# Nanobody swaps against bacterial ribosomal protein bL21

The surface this nanobody covers on bL21, a protein of the bacterial large ribosomal subunit, takes in both ends of the target chain, neighbouring strands and nearby loops. It mixes hydrophobic, polar and charged side chains with accessible backbone. All structures and binding changes here are predictions, not measurements.

Target: MYAIIETGGKQYRVSPGDVVEVEKLPQEEGAPVTFDRVLLVADGEKVQVGNPFLPGVTVKGTLLGQIKGKKIIVFKYRAKTNYRRKKGHRQRLSRVRIESIEG

Starting nanobody: EVQLVESGGGLVQPGGSLRLSCAASGFTFSVAAMAWFRQAPGKEREGVSGIRLLSGSTYYADSVKGRFTISSDNAKNTVYLQMNSLRPEDTAVYYCARMRTLSKNLLSAEYVAYWGKGTLVTVSS

Backbone model:
């Protein structure tokens, strides 16, 4: 069984027991997390798709930690000079253990 | 409002059969998980059988496996428990339950969100 959730403008496939890295959430480490924007639930070959979300379906998790993602290099580009400027950036993420799909 | 209405209980001789029904309303049936629990006099409620309605996946307590069959009619928002080869130890109040979880143990009362009123089954000679 899995669900597709939407959080922070991104979609994630989640199953109970997964650890996922999502866009930063405001909760503290150890706090419960609820994802209520559930796009679909799949159980074996059967799928229920929301319109756009399944009413009454949630995904529960536990926030494990706040993390910074992989360092990425952002280039700034000036067309006339072909100039490139290097700037480091880290995506802010939250590690969440998926506990259950509830409905 | 969630409603779960059991029917089909009664008195039956050992070796007999009964079919319990649970008419459900007030929630999205097709993605729900439902179960039957029972409580014998002086005992705690125990899980008997569960079903995930999206897939039709079924679960049974060892004590009823092979004798009881859980099923559903999704068009009627109804769950059934077919009880065959009944024994005196099957005597209990049987409860329909809507589970709060889709992904955890459906035979654990810990995960029940709503209980039905119960229907009495008595197996006696």
């Amino acid at each position: 069984m899995y669900a597709i959730i939407e959080t922070g403008g991104k979609q994630y496939r989640v199953s109970p027991g997964d650890v996922v890295e999502v866009e930063k959430l405001p909760q503290e480490e150890g706090a419960p997390v609820t994802f209520d924007r559930v796009l679909l639930v799949a159980d074996g070959e059967k799928v229920q798709v929301g319109n756009p979300f399944l009413p009454g379906v949630t995904v529960k998790g536990t926030l494990l930690g706040q993390i910074k993602g992989k360092k990425i290099i952002v280039f700034k580009y000036r067309a006339k000079t072909n100039y490139r400027r290097k700037k480091g950036h880290r995506q802010r993420l939250s590690r969440v253990r998926i506990e259950s799909i509830e409905g | 409002e969630v409603q779960l209405v059991e029917s089909g209980g009664g008195l039956v001789q050992p070796g007999g059969s009964l079919r319990l029904s649970c008419a459900a309303s007030g929630f999205t049936f097709s993605v729900a998980a439902m179960a039957w629990f029972r409580q014998a006099p002086g005992k705690e409620r125990e899980g008997v059988s569960g079903i995930r309605l999206l897939s039709g996946s079924t679960y049974y307590a060892d004590s009823v496996k092979g004798r009881f069959t859980i099923s559903s009619d999704n068009a009627k928002n109804t769950v059934y428990l077919q009880m065959n080869s009944l024994r005196p130890e099957d005597t209990a109040v049987y409860y329909c339950a809507r589970m709060r979880t889709l992904s955890k143990n459906l035979l654990s009362a810990e995960y029940v969100a709503y209980w039905g009123k119960g229907t009495l089954v008595t197996v006696s000679s």

Numbering runs sequentially along each chain, with no antibody scheme. Initially, the binder's CDR1 meets target Gln48, CDR2 covers the strands around Asp43, and CDR3 lies along the C-terminal residues. Each trial is compared with the baseline, the best design so far.

## Trial 1: S55E

S55E, in CDR2, sharply weakens predicted binding. Binder Ser55 rests against target Asp43 and hydrogen-bonds to it, whereas the glutamate variant has no reliable pose. Replacing a hydroxyl with a carboxylate beside another carboxylate plausibly turns attraction into repulsion. Serine stays.

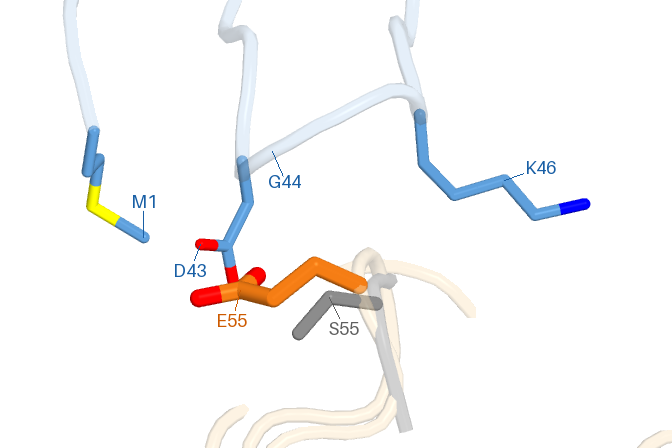
S55E overlaid on the earlier pose near target Met1, Asp43, Gly44 and Lys46, with the old side chain gray, the new one orange and target residues blue. Throughout, dashed lines are the polar contacts of just the one model drawn; the discussion ignores those that don't recur across predictions.

## Trial 2: T28Q and S103D

With T28Q in CDR1 and S103D in CDR3, predicted affinity increases greatly. Binder Gln28, like threonine, only brushes target Pro55, and now target Leu54 too. Binder Asp103 keeps serine's contact with Pro16 and hydrogen bond to the Ile101 backbone, and adds Ser100.

Nearby, binder Arg100 gains a salt bridge to target Glu102, which binder Thr101 also meets. Binder Arg52 shifts its packing from Asp43 to Met1. The changes cluster around CDR3, though neither swap is isolated. Both enter the baseline.

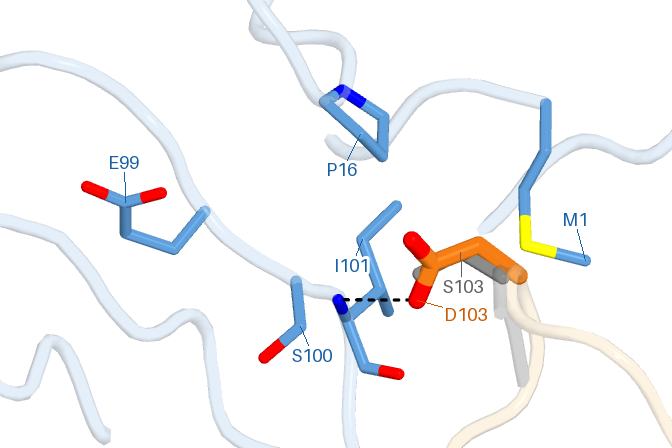
S103D with target Met1, Pro16, Glu99, Ser100 and Ile101.

## Trial 3: S30N

S30N, in CDR1, leaves predicted binding about the same. Binder Ser30 hydrogen-bonds to target Gln48, while asparagine only grazes it, suggesting that this bond contributes little. The baseline keeps serine.

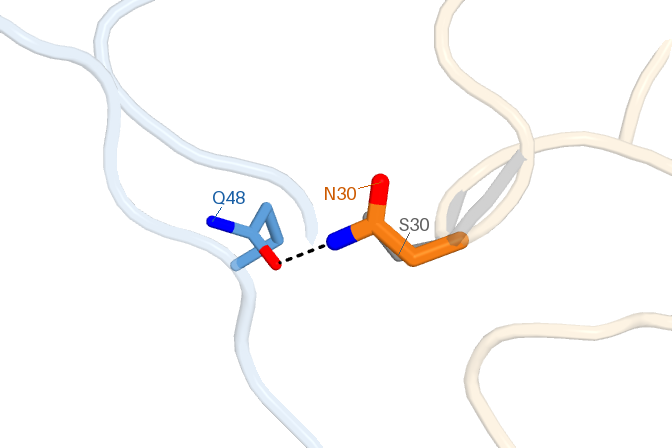
S30N beside target Gln48.

## Trial 4: V31T and T101N

Pairing V31T in CDR1 with T101N in CDR3 barely changes predicted affinity. Binder Thr31, similar in shape to valine, still sits against target Gln48. Binder Asn101 trades contact with Glu102 for a hydrogen bond to Ser100, and binder Asp103 also bonds to Ser100.

However, binder Arg100 loses its salt bridge, Leu102 its packing against target Ile101, and Lys104 its packing against Ser100. Gains and losses may cancel. Neither swap is kept.

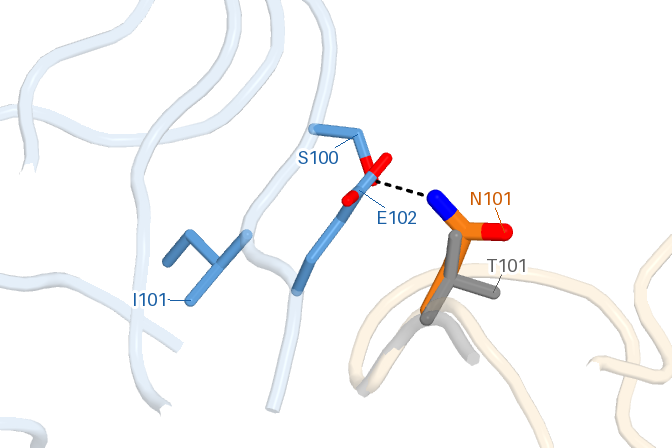
T101N with target Ser100, Ile101 and Glu102.

## Trial 5: R98K

R98K, in CDR3, is predicted to improve binding. In this baseline, binder Arg98 has only marginal contact with target Gly103, the last residue. Lysine hydrogen-bonds to that backbone, perhaps because its compact charged tip fits the chain end more easily. Lys98 joins the baseline.

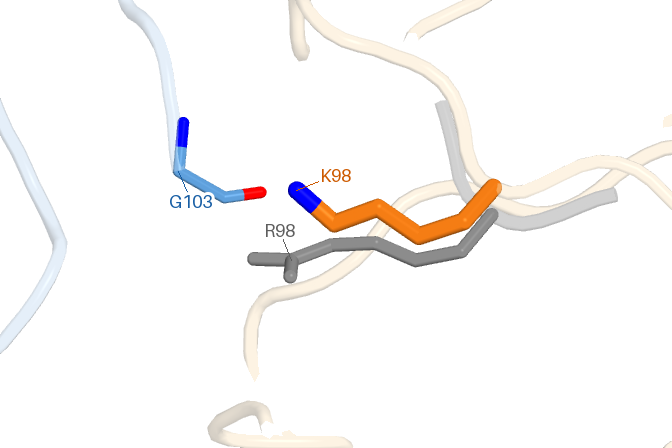
R98K beside target Gly103.

## Trial 6: D103V

Predicted binding for the CDR3 swap D103V is much weaker. Valine touches target Met1 and Pro16 but loses aspartate's contact with Ser100 and hydrogen bond to the Ile101 backbone.

Binder Arg100 and Thr101 lose their salt bridge and packing, respectively, with target Glu102, and binder Leu102 leaves Gly103, although Thr101 gains a bond to Ser100. A nonpolar side chain here seems to unsettle the loop. Aspartate stays.

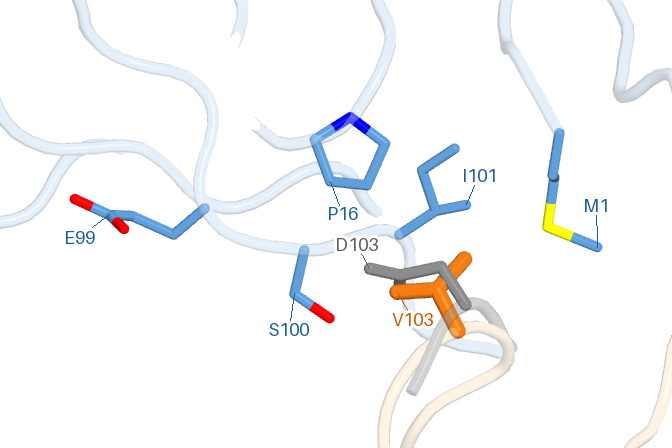
D103V with target Met1, Pro16, Glu99, Ser100 and Ile101.

## Trial 7: S30N

On the Lys98 baseline, S30N has essentially no effect on predicted affinity. Here both serine and asparagine in CDR1 merely skim target Gln48, so there is little to lose or gain. The swap is not adopted.

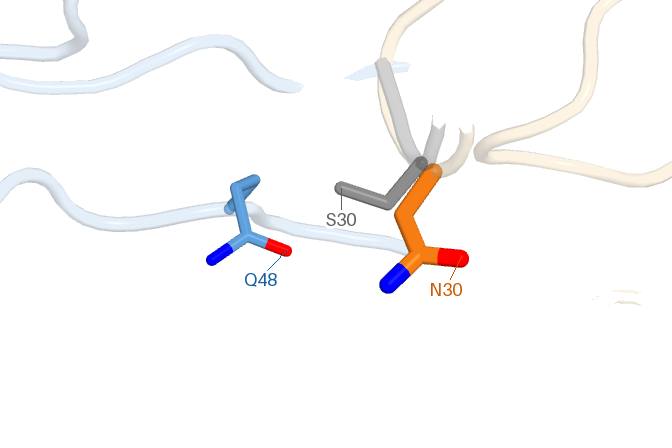
S30N near target Gln48.

## Trial 8: Q28Y, L54V, L102Y and K104V

Together, Q28Y in CDR1, L54V in CDR2, and L102Y and K104V in CDR3 are predicted to impair binding severely. No dependable pose emerges, so only the old contacts are known.

Binder Gln28 is peripheral, but Leu54 covers target Val41, Asp43 and Lys46 through Gln48. Binder Leu102 nestles against Met1 and Ile101 through Gly103, while Lys104 touches Ser100 and bonds to the Glu99 backbone. Several contacts are put at risk at once, so no single swap can be blamed. All are dropped.

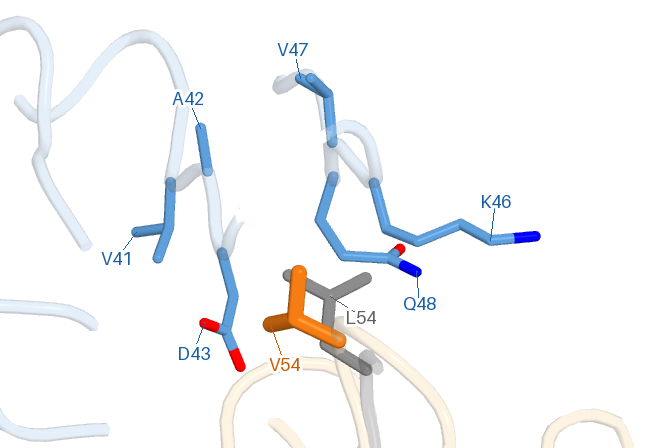
L54V with target Val41, Ala42, Asp43, Lys46, Val47 and Gln48.

## Trial 9: S30N, V31T, L53T and M99L

With S30N and V31T in CDR1, L53T in CDR2 and M99L in CDR3, predicted binding is stronger. Binder Asn30 now hydrogen-bonds to target Gln48, and Thr31 preserves valine's packing there. Binder position 53 has no stable target contact before or after, position 99 still just grazes Gly103, and Leu54 loses contact with Asp43.

The new bond may help, but S30N alone was neutral twice, so the gain could depend on the combination or on effects within the nanobody. All four carry forward.

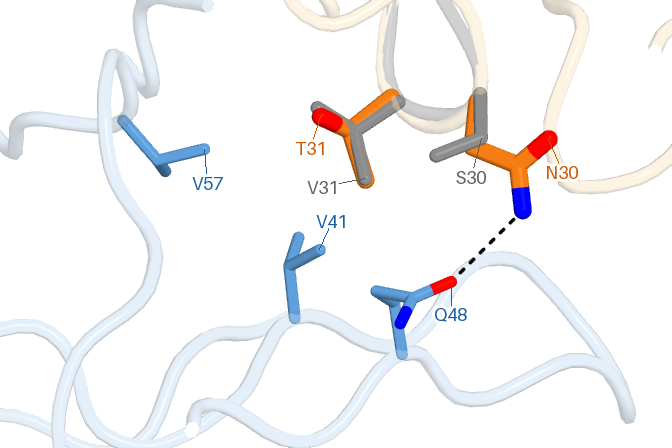
V31T and S30N with target Val41, Gln48 and Val57.

## Trial 10: R52F

R52F, in CDR2, causes a large decrease in predicted affinity. Phenylalanine retains arginine's contact with target Met1 but loses both the packing and the salt bridge with Asp43. Binder Ser55 gains contact with Lys46, apparently poor compensation for the missing charge pair. Arginine stays.

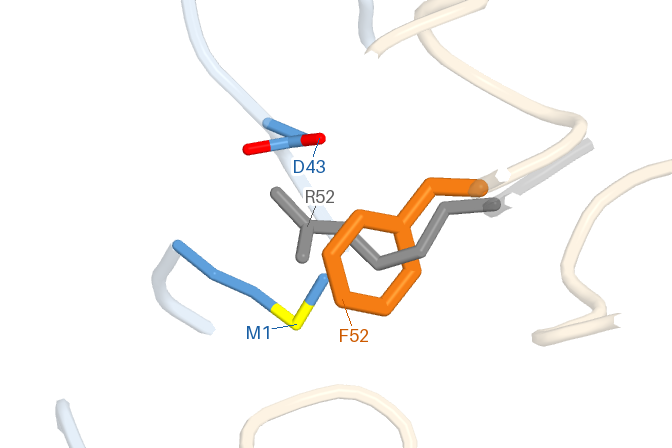
R52F with target Met1 and Asp43.

## Trial 11: L99I

Predicted binding is about level after L99I in CDR3. Either isomer makes only glancing contact with target Gly103, and binder Thr101 loses its contact with Glu102 at no evident cost. The baseline retains leucine.

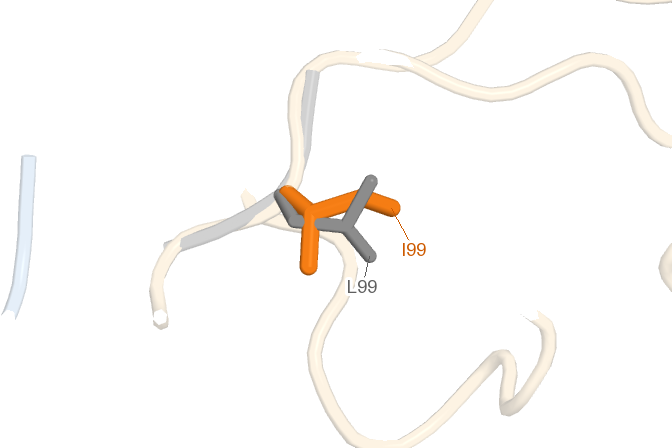
L99I, with no target residue close enough to draw.

## Trial 12: Q28R and L102G

Combining Q28R in CDR1 with L102G in CDR3 makes predicted binding far weaker. Binder Arg28 replaces packing against target Pro55 with a bond to its backbone. Binder Gly102 scarcely reaches Met1 and Ile101, losing leucine's broad packing and the backbone-to-backbone bond with Ile101.

Binder Arg100 also loses its Glu102 contacts, and Lys104 leaves Ser100. New contacts from binder Leu54 to Asp43 and from Thr101 to Ser100 and Ile101 do not compensate. Removing leucine is the likelier cause, though it is not isolated. Neither swap is kept.

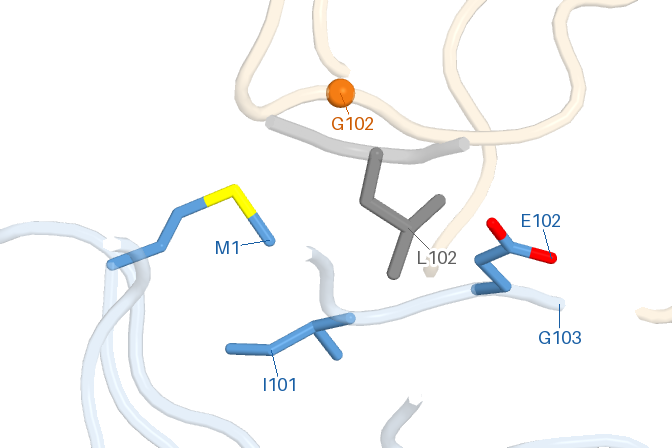
L102G with target Met1, Ile101, Glu102 and Gly103.

## Trial 13: L54V and L102Y

For L54V in CDR2 plus L102Y in CDR3, predicted affinity decreases steeply. The shorter binder Val54 reaches only target Gln48, abandoning Val41, Lys46 and Val47. Binder Tyr102 preserves leucine's contacts and adds Val41.

Binder Ser55 gains contact with Lys46 and Ser57 a bond to Asp43, while Arg52 loses packing against Asp43 and Lys104 against Ser100. Lost coverage at position 54 is a plausible cause, but tyrosine's bulk could contribute. Both leucines stay.

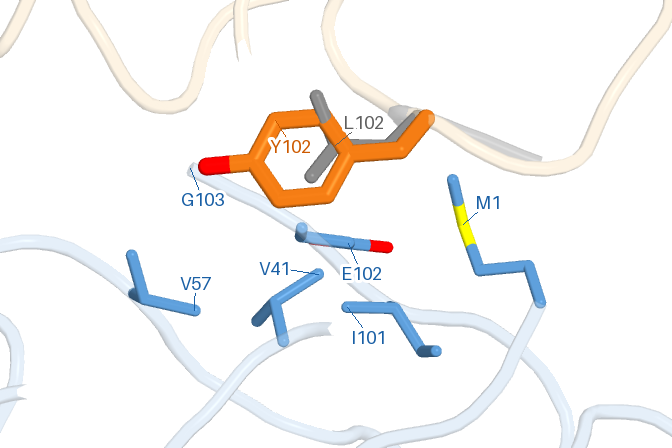
L102Y with target Met1, Val41, Val57, Ile101, Glu102 and Gly103.

## Trial 14: S55K

S55K, in CDR2, is predicted to impair binding. Lysine lies against target Asp43 and Lys46 but loses serine's hydrogen bond and forms no salt bridge. Binder Arg52 also loses packing against Met1 and Asp43. Since both glutamate and lysine fare worse, this spot seems to favor a small hydroxyl over a long charged chain. Serine remains.

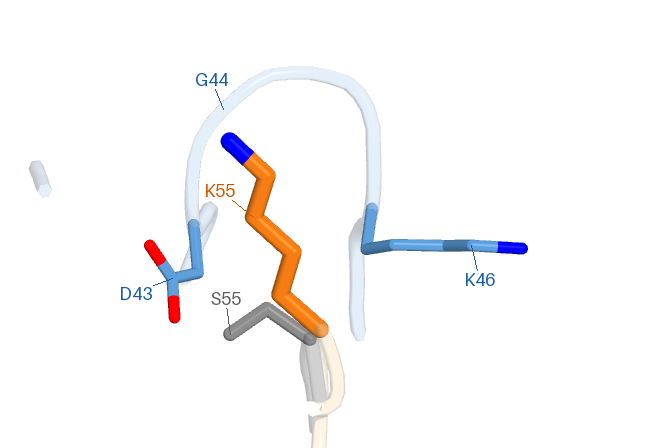
S55K with target Asp43, Gly44 and Lys46.

## Trial 15: L99A and D103E

Predicted binding is weaker with L99A and D103E, both in CDR3. Binder Ala99 remains marginal at target Gly103, and Glu103 reproduces aspartate's contacts. Yet binder Arg100 loses its salt bridge, Leu102 its packing against Glu102, and Lys104 its packing against Ser100. The longer acid may shift the loop, or alanine may support it less well. Both are dropped.

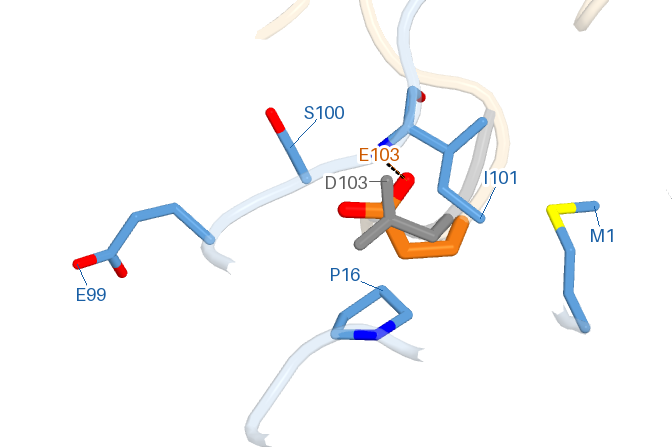
D103E with target Met1, Pro16, Glu99, Ser100 and Ile101.

## Trial 16: D103Q

D103Q, in CDR3, decreases predicted affinity greatly. Glutamine still meets target Pro16 and Ser100 and bonds to the Ile101 backbone, so its own contacts do not explain the loss. Neighbouring binder Lys104, however, loses its Glu99 bond and Ser100 contact. Aspartate's short reach and charge may help position that lysine. The baseline stands.

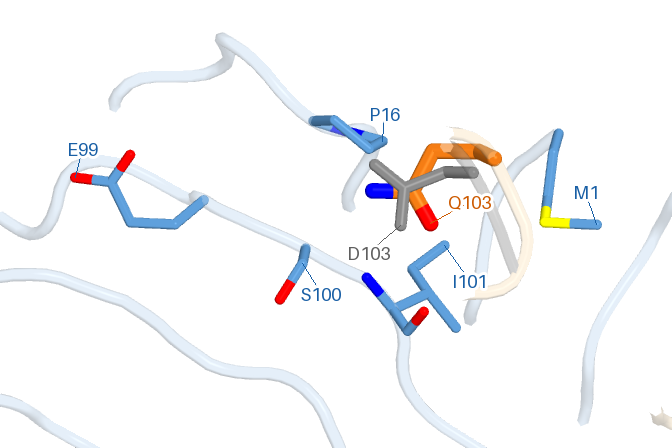
D103Q with target Met1, Pro16, Glu99, Ser100 and Ile101.

## The final design

The best design comes from trial 9 and carries T28Q, S30N, V31T, L53T, R98K, M99L and S103D. Its predicted binding is far stronger than the starting nanobody's, and its interface is modelled with confidence.

Final nanobody: EVQLVESGGGLVQPGGSLRLSCAASGFQFNTAAMAWFRQAPGKEREGVSGIRTLSGSTYYADSVKGRFTISSDNAKNTVYLQMNSLRPEDTAVYYCAKLRTLDKNLLSAEYVAYWGKGTLVTVSS

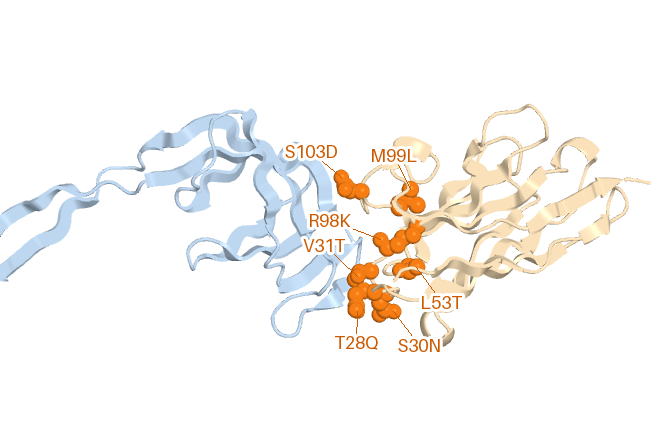
The final complex, with the target pale blue, the binder pale orange and side chains that differ from the start as orange spheres.

## What this target wants from a binder

Along the target's C-terminus, the predictions favor a CDR3 that combines backbone hydrogen bonds with well-placed side chains. Binder Lys98 bonds to Gly103, Arg100 pairs with Glu102, Leu102 sits against Met1 and Ile101, and Lys104 reaches the Glu99 backbone. Position 103 does best with a short acid, aspartate.

Around target Asp43, they favor a positive arginine at binder position 52 and a small hydroxyl at 55, with Leu54 spanning the hydrophobic surface at Val41 and Val47. CDR1 appears more tolerant, with polar Asn30 and Thr31 suiting target Gln48.

The predictions argue against long charged residues at binder position 55, an aromatic replacement for Arg52, and valine or glutamine at 103. Shrinking Leu54 or Leu102 also looks risky, though both were tested only in combinations.